Scientist: The target is a GIY-YIG domain-containing protein from a viral metagenome.

Target sequence: MWNVYLLEDLDHKRTYVGATLDIHRRLLQHNGIQAGGARATSGREWSRVCHVTGFPHQKSALQFEWKWKNLSKKEVGKTALGRRIQALIVLLNLEQSTSKATDYKEYVDNLQVVWEDSRNVVDV

Starting nanobody, numbered sequentially along the chain: QVQLQESGGGLVQAGGSLRLSCAVSGITVSILNMYWYRQAPGKQRELVAIIIAGGLPFYADSAKGRFTISRDNTKNTVYLQMDNLKPEDTAVYYCNAQRGYDNYWGQGTQVTVSS

Folding the sequences together gives this model.
């Protein structure tokens, strides 16, 4: 099952959006515990803020990931995390991720945002 | 066994205020991620506000500055305070609770804002 996920570094300065079949292994890779991380995440410690699931196939997950990154660039806000979450809310309120994407209402499973316990604090 | 019951909807003039309540039974609200959605006639359902289990709130652009989501753990209830209401806020409002992959929905409460 494909997931689109959001990371934040420990300093609360940087965020990262990606897609994967295995969110647990992917986080280990980003944190340098296993090989195969990303240049953009190298040299920092990351926690997962949330992940989105319910995609019918890889293509729909990648379209969602791309749109999330694109919308994030347009957000104005105080923090990198705030801009990513605002973009996510905009994205979830669209009918489809991109003009060629399957409408969300046609998904067999509904899109679902799963918030992670490592980001379960008000003041961090 | 988990139940969500919305209340507080009604008819209000533009510029007015309403407070919606979502009373939760069968599970402690403090461990839930809580959402408010709305659906106007002929429109797709829209996410309005989120309060995650840690208490951090997030809002759709249409709600920012006018709506406030909050949680009262002693009453096991989530609220949506809606101020400066506009006719375009007219909708059925639904609360939604999530823990992990489990989802629970209320039946909705009608909010009607007259011009």
């Amino acid at each position: 099952m494909w997931n689109v996920y959001l990371l934040e570094d420990l300093d609360h300065k940087r965020t990262y959006v990606g897609a994967t079949l295995d969110i647990h292994r992917r986080l280990l890779q980003h944190n340098g515990i296993q090989a195969g991380g990303a240049r953009a995440t190298s040299g920092r410690e990351w926690s997962r803020v949330c992940h989105v699931t319910g995609f019918p196939h890889q293509k729909s997950a990648l379209q969602f990931e791309w749109k999330w990154k694109n919308l994030s660039k347009k957000e104005v806000g105080k923090t990198a995390l705030g801009r990513r979450i605002q973009a996510l809310i905009v994205l979830l309120n669209l009918e489809q991720s991109t003009s060629k994407a399957t409408d969300y209402k046609e998904y067999v499973d509904n899109l679902q945002v799963v918030w992670e316990d490592s980001r379960n604090v008000v003041d961090v | 066994q988990v139940q969500l019951q919305e209340s507080g909807g009604g008819l209000v003039q533009a510029g007015g205020s309403l407070r919606l309540s979502c009373a939760v039974s069968g599970i402690t609200v403090s461990i839930l991620n809580m959402y408010w959605y709305r659906q106007a006639p002929g429109k797709q359902r829209e996410l309005v506000a989120i309060i995650i289990a840690g208490g951090l709130p997030f809002y759709a652009d249409s709600a920012k500055g006018r709506f406030t989501i909050s949680r009262d753990n002693t009453k096991n209830t989530v609220y949506l305070q809606m101020d400066n209401l506009k006719p375009e806020d007219t909708a059925v409002y639904y609360c939604n609770a999530q823990r992990g992959y489990d989802n629970y929905w209320g039946q909705g409460t009608q909010v009607t804002v007259s011009s």

Colleague: All the structures and binding changes are computed predictions, and none is confirmed by measurement.

Scientist: Rate the first round, N33M with I52V: helps, hurts, or neutral?

Colleague: Hurts, by prediction. Binder residues Asn33 in CDR1 and Ile52 in CDR2 both rest against the target's Trp115. Met33 keeps that contact, but valine, a carbon shorter than isoleucine, makes no steady one. Leaving the indole ring less covered may be the cost, though methionine could share the blame.

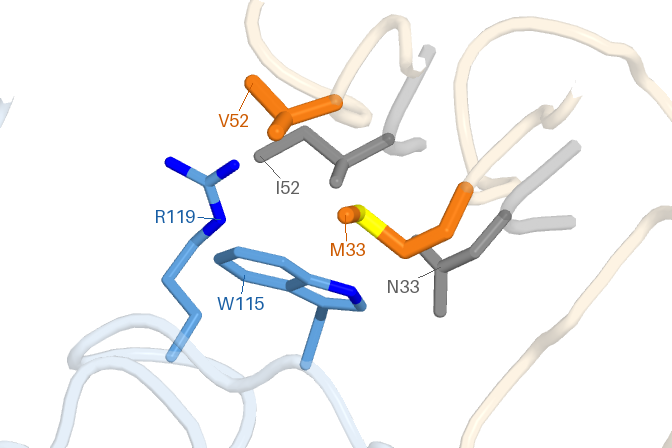
I52V and N33M near target Trp115 and Arg119, with old side chains gray, new ones orange and target residues blue. Here and below, any dashes link polar atoms that lie close in one sampled model; the text goes by what most predictions agree on, which may be fewer bonds.

Scientist: If F58Y and Y101N went into the binder, would the complex be more or less stable?

Colleague: Much less stable, as modelled, with no reliable docking. The binder's Phe58 in CDR2 lies against target Ile85. Its Tyr101 in CDR3 hydrogen-bonds to target His51, makes a backbone hydrogen bond with Gln112 and leans on Val114. Asparagine lacks tyrosine's reach and ring, making it the likelier culprit. The starting design remains the running best.

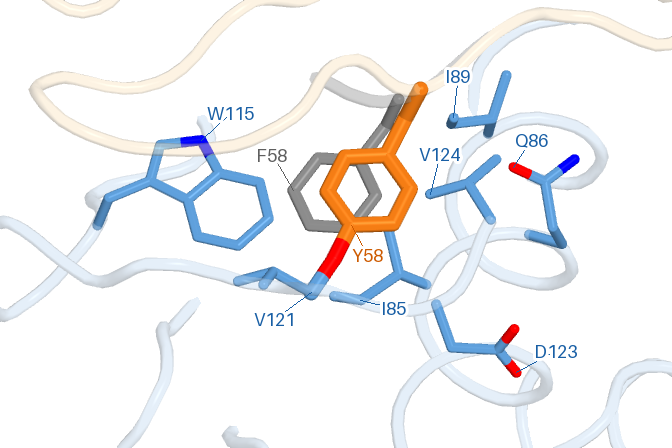
F58Y beside target Ile85, Gln86 and Ile89.

Scientist: Do G54A and D102E weaken binding?

Colleague: Yes, they are predicted to. Binder position 54 in CDR2 goes from grazing target Val121 to grazing Asn120, while neither acid at CDR3 position 102 finds a steady partner. Elsewhere, the binder loses Tyr59's backbone hydrogen bond to target Gln86 and Lys64's packing against it. Replacing flexible glycine might shift the loop, but the two effects can't be separated.

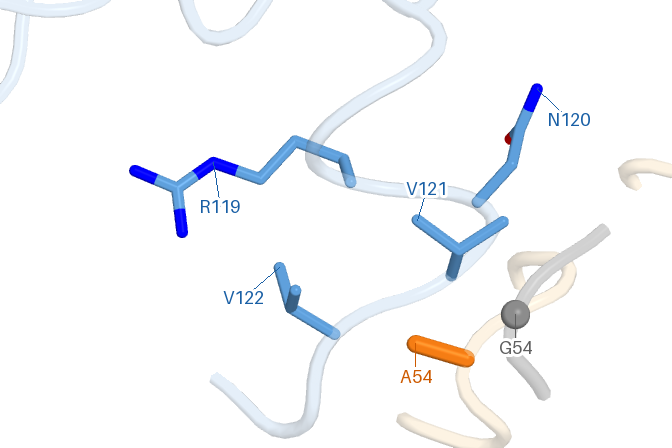
G54A near target Asn120 and Val121.

Scientist: Do L56G and Q98R cost us anything in binding?

Colleague: Yes, a large predicted loss, and the binder's placement becomes uncertain. Its Gln98 in CDR3 hydrogen-bonds to the backbone of target Val113, and the longer, charged arginine may not fit there. Leu56 has no steady target contact, though glycine in its place could loosen CDR2.

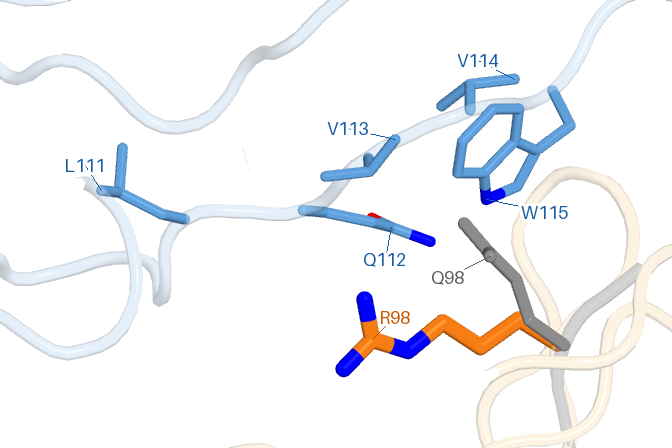
Q98R near target Val113 and Trp115, with the variant overlaid on the earlier design's pose.

Scientist: How's binding affected by I52L with F58Y?

Colleague: Positively, in the prediction, and this becomes the running best. The binder's Leu52 stays on target Trp115, and Tyr58 covers Ile89 as well as Ile85. Its framework Gln44 gains a hydrogen bond to the backbone of target Leu94 and its Tyr101 settles against His51, although Lys64 stops packing against Gln86. Wider coverage of the greasy helix face may help. Since Tyr58 is tolerated here, suspicion for the second round falls further on Y101N.

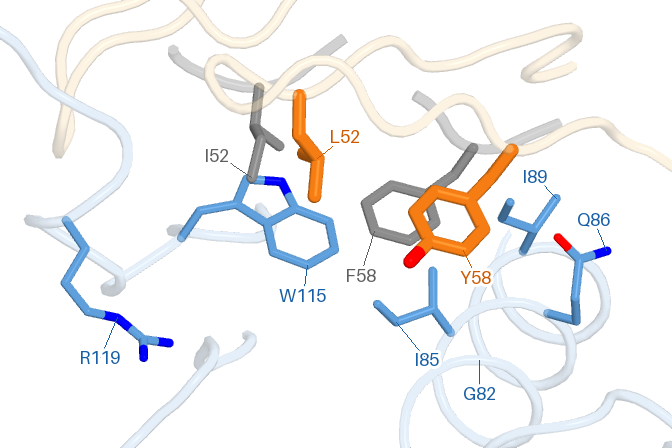
F58Y and I52L with target Ile85, Ile89 and Trp115.

Scientist: Rate N33L on its own: helps, hurts, or neutral?

Colleague: Hurts badly, as computed. The binder's Leu33 sits against target Trp115 just as asparagine does, so the contacts don't explain it. The two are similar in size, which suggests that this position values a polar tip.

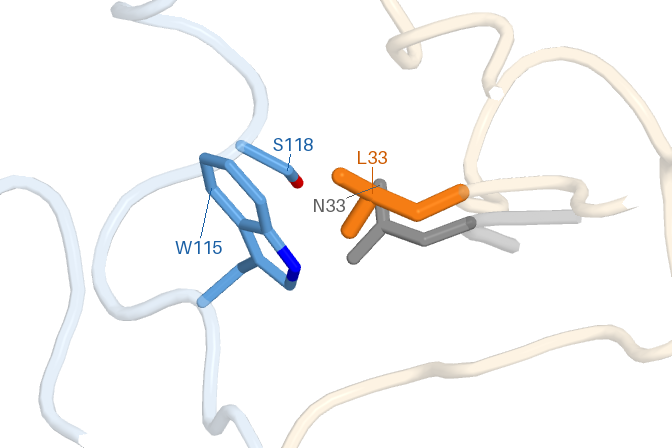
N33L beside target Trp115 and Ser118.

Scientist: With L52F and Y58F, would the complex be more or less stable?

Colleague: Less stable, in the model, despite touching more of the target. The binder's Phe52 adds target Ile85 and Val121 to Trp115, and Phe58 adds Gly82 to Ile85 and Ile89. A rigid ring at 52 may fit awkwardly, or the hydroxyl at 58 may be missed; the contacts don't settle it.

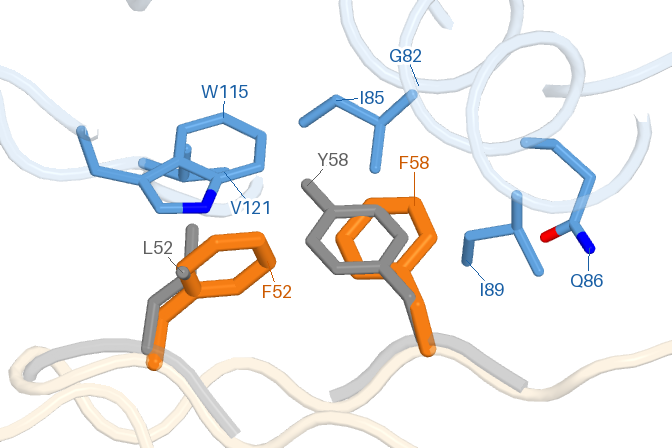
Y58F and L52F among target Gly82, Ile85, Ile89, Trp115 and Val121.

Scientist: Do L52Y and G100F weaken binding?

Colleague: Yes, sharply, by prediction, leaving no trustworthy arrangement of the complex. The binder's Leu52 rests on target Trp115, and Gly100 in CDR3 only brushes Val114. Either new ring could crowd the interface, and losing glycine could also alter the CDR3 turn.

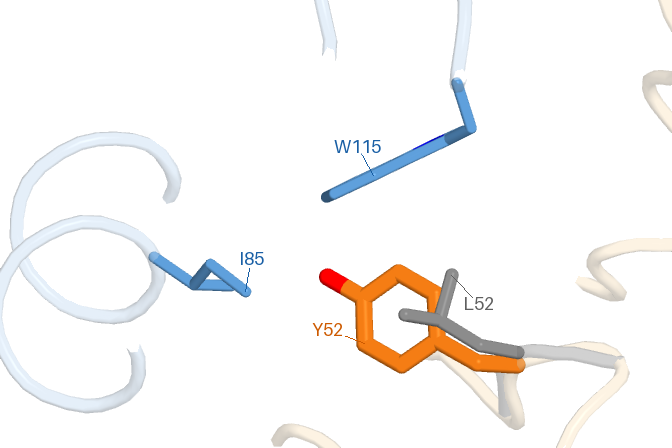
L52Y near target Ile85 and Trp115, superposed on the earlier design's pose.

Scientist: Does P57A cost us anything?

Colleague: No, it gains predicted binding and joins the running best. Neither proline nor alanine at this CDR2 position holds a steady target contact. The binder's Lys64 now hydrogen-bonds to and packs against target Gln86, although its Tyr101 stops packing against His51 and its Asp61 approaches the like-charged Glu75. The benefit is presumably indirect, perhaps from freeing a backbone that proline constrains.

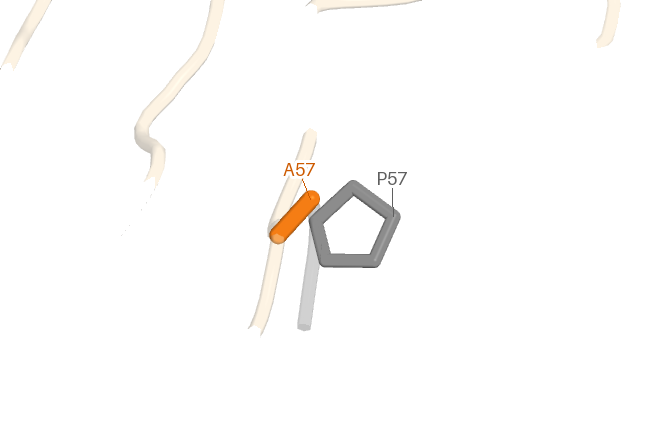
P57A, with no target residue close enough to be drawn.

Scientist: How's binding affected by N33I with L52Y?

Colleague: Very negatively, in the model, which finds no dependable binding position. Both replaced binder residues lie against target Trp115. Isoleucine removes the polar tip at 33 and tyrosine adds bulk at 52, echoing earlier losses, and either could be responsible.

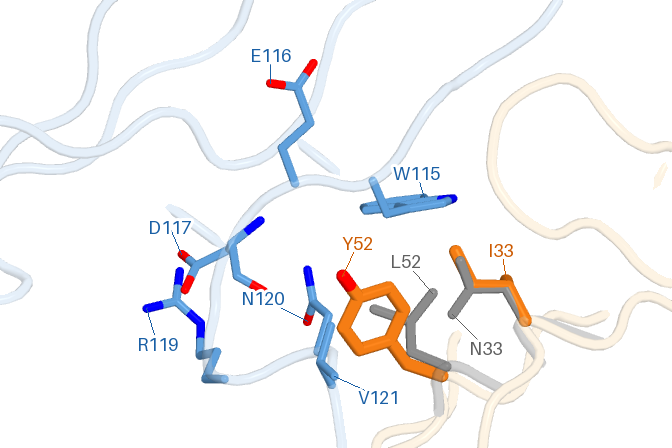
L52Y and N33I near target Trp115 and Val121, laid over the earlier design's pose.

Scientist: Rate N33D with L52F: helps, hurts, or neutral?

Colleague: Hurts greatly, as predicted, and the docking is again unreliable. The same pair of binder residues on target Trp115 is changed. Aspartate keeps asparagine's shape while adding a charge, whereas phenylalanine is bulkier than leucine. Every design with a ring at 52 has lost ground, so I suspect the ring, without proof.

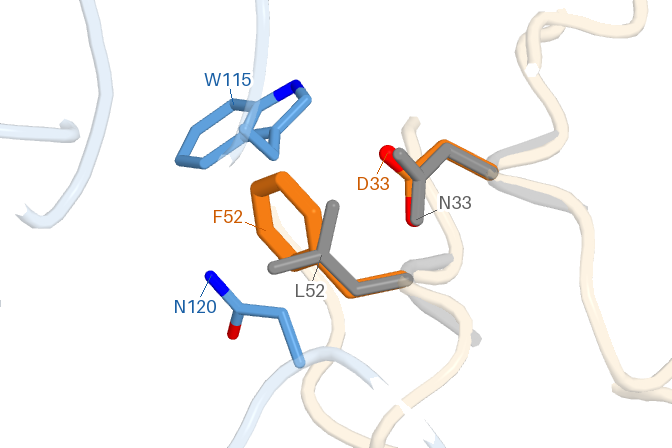
L52F and N33D near target Trp115 and Asn120, overlaid on the earlier design's pose.

Scientist: If N33W and Y58M went in, would the complex be more or less stable?

Colleague: Far less stable, as computed, with no credible placement. In the running best, binder Asn33 touches target Trp115 and binder Tyr58 touches Ile85. Methionine could plausibly suit that greasy isoleucine, but tryptophan is a very large substitute for asparagine, so crowding at 33 is my guess.

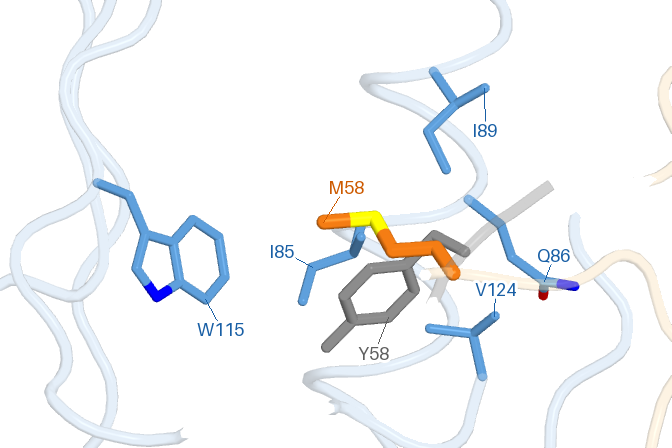
Y58M near target Ile85, Gln86 and Ile89.

Scientist: Do Y58F and N103R weaken binding?

Colleague: Yes, the predicted drop is large. Yet the binder's Phe58 extends from target Ile85 to Ile89 and Val124, its Arg103 in CDR3 presses against Gln112, which asparagine only skims, and its Leu56 meets Val121. These gains don't explain the result, and they warn against equating more contact with a better design.

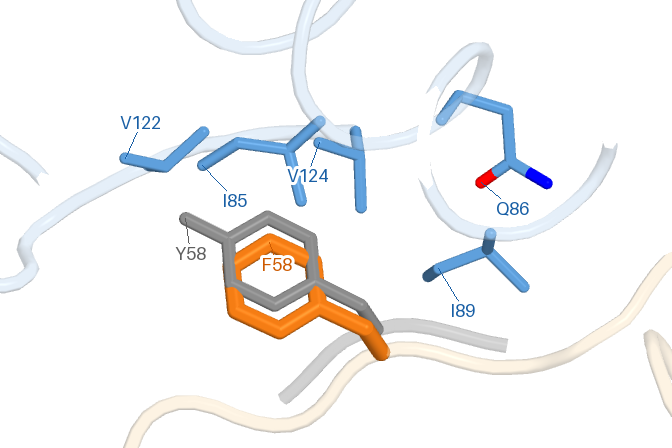
Y58F with target Ile85, Ile89 and Val124.

Scientist: Do Y35M and Q98Y cost us anything?

Colleague: Yes, heavily, by prediction, and no convincing complex emerges. The binder's Tyr35 in CDR1 hydrogen-bonds to target Trp115, and its Gln98 to the backbone of Val113. Methionine has no hydroxyl, and tyrosine would put its polar group somewhere other than glutamine does, so both bonds to this target strand are probably disrupted.

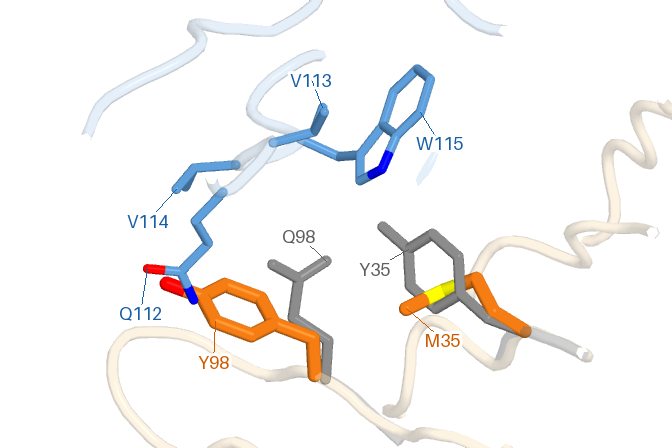
Q98Y and Y35M near target Val113 and Trp115, superposed on the earlier design's pose.

Scientist: How's binding affected by N33F with Y58H?

Colleague: Very negatively, as modelled. The binder's Phe33 still meets target Trp115, and His58 still meets Ile85. Its Tyr101 regains packing with His51 and its Asp61 leaves Glu75, but Lys64 loses the hydrogen bond to Gln86. A greasy residue at 33 fits the earlier pattern of losses, and polar histidine may be a poor partner for isoleucine.

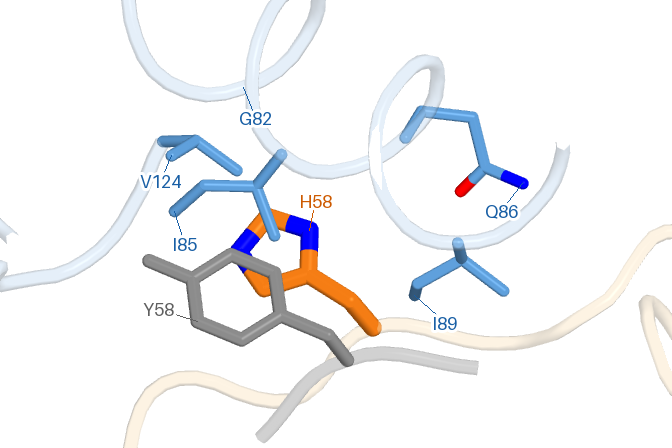
Y58H beside target Ile85, Gln86 and Ile89.

Scientist: Rate D102G with N103Y: helps, hurts, or neutral?

Colleague: Hurts, according to the prediction. Both of these CDR3 positions only brush target Gln112 beforehand. Gly102 does the same, while Tyr103 lies more fully against it. As with arginine at 103, the added contact comes with no overall gain. Glycine might loosen the loop, but the cause is unclear.

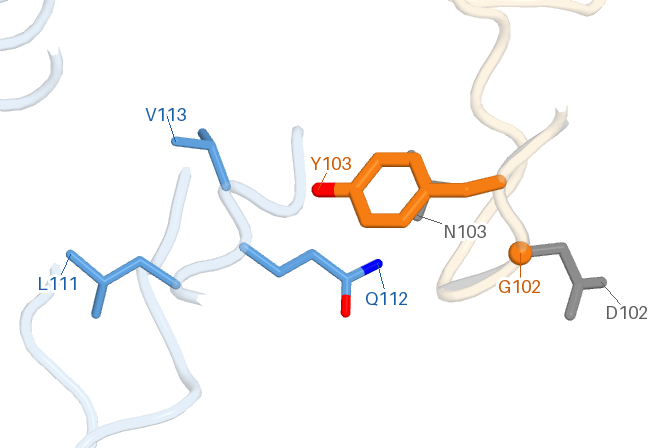
N103Y and D102G near target Gln112.

Scientist: With N33D and Y58L, would the complex be more or less stable?

Colleague: More stable, as computed, so both enter the running best. The binder's Asp33 stays against target Trp115 and adds a hydrogen bond to Ser118, while Leu58 covers both Ile85 and Ile89. The binder's Leu52 now also reaches Ser118 and Val121, and Gly54 forms a backbone-to-backbone hydrogen bond with Ser118. A carboxylate suits a serine hydroxyl, and compact leucine may let CDR2 sit closer, though neither earns sole credit. Aspartate's showing here points further to L52F in their earlier pairing.

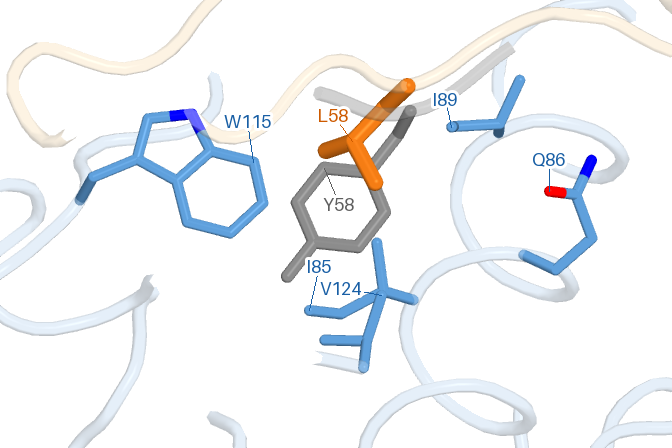
Y58L with target Ile85, Ile89 and Trp115.

Scientist: Does G54Q weaken binding?

Colleague: Yes, it is expected to. The binder's Gln54 gives up glycine's backbone bond to target Ser118 and merely skims Arg119, Asn120 and Val121. Binder Asp33 and Leu52 lose their hold on Ser118 too, and new contacts from Leu58 to target Trp115 and Tyr101 to Thr53 don't compensate. Taken with the alanine result, this suggests the turn fits best without a side chain here.

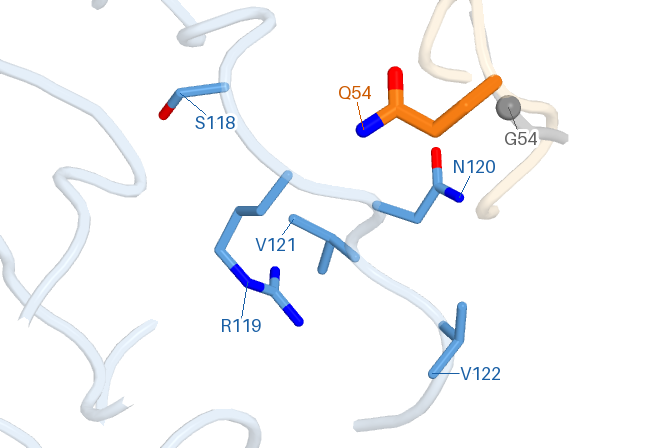
G54Q beside target Ser118, Arg119, Asn120 and Val121.

Scientist: Do D33N and A53V cost us anything?

Colleague: Yes, a great deal of predicted binding, along with any reliable docking. The binder's Asp33 hydrogen-bonds to target Ser118, and its Ala53 in CDR2 nestles against Ser118 and Arg119. Earlier designs dock with Asn33, so branched valine crowding that spot is a plausible cause, though losing the charge may contribute.

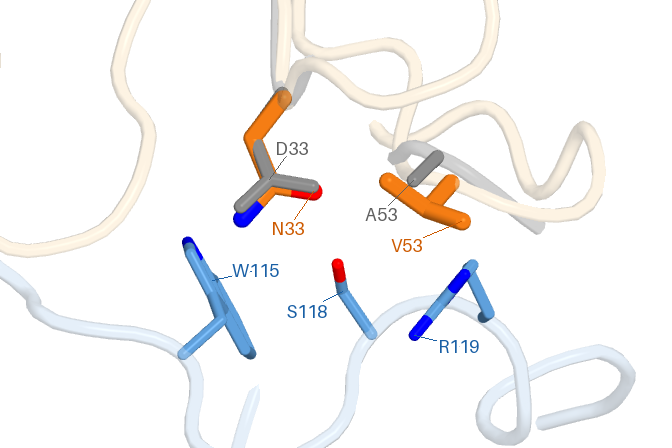
D33N and A53V near target Trp115, Ser118 and Arg119, overlaid on the earlier design's pose.

Scientist: Which design comes out best overall?

Colleague: The one carrying N33D, I52L, P57A and F58L relative to the start. It is predicted to bind far better than the starting nanobody, with a confidently modelled interface.

Final sequence: QVQLQESGGGLVQAGGSLRLSCAVSGITVSILDMYWYRQAPGKQRELVAIILAGGLALYADSAKGRFTISRDNTKNTVYLQMDNLKPEDTAVYYCNAQRGYDNYWGQGTQVTVSS

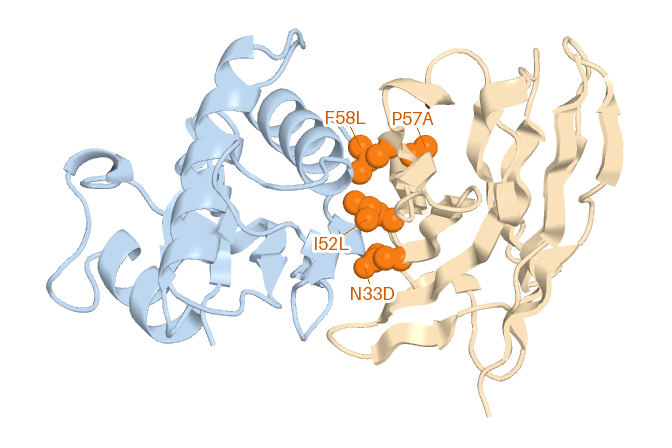
The whole final complex, with the target pale blue, the binder pale orange and side chains that differ from the start as orange spheres.

Scientist: So what does this target want from a binder?

Colleague: The predictions favor a close fit around target Trp115 and Ser118. On the binder, that means small, polar Asp33, a hydrogen bond from Tyr35, medium-sized aliphatic Leu52, and little or no side chain at Ala53 and Gly54. Alanine is preferred to proline at 57.

The target's helix face at Ile85 and Ile89 takes hydrophobic partners, supplied by binder Leu47, Ile50 and Leu58, while binder Leu56 covers target Val121, Val122 and Val124. Hydrogen bonds surround these patches: binder Tyr101 to target His51, Lys64 and the Tyr59 backbone to Gln86, the Leu47 backbone to Asn93, and Gln44 to the Leu94 backbone. Several of those binder positions are never varied, so their roles rest on the modelled structure alone.

The predictions disfavor greasy or bulky residues at binder position 33, rings or valine at 52, and larger residues at 53 and 54. Designs replacing Tyr35, Gln98, Gly100 or Tyr101, or enlarging Asn103, also fare worse, though much of this evidence comes from paired replacements. Overall, the predictions favor side chains that fit and keep the hydrogen bonds over those that simply touch more of the target.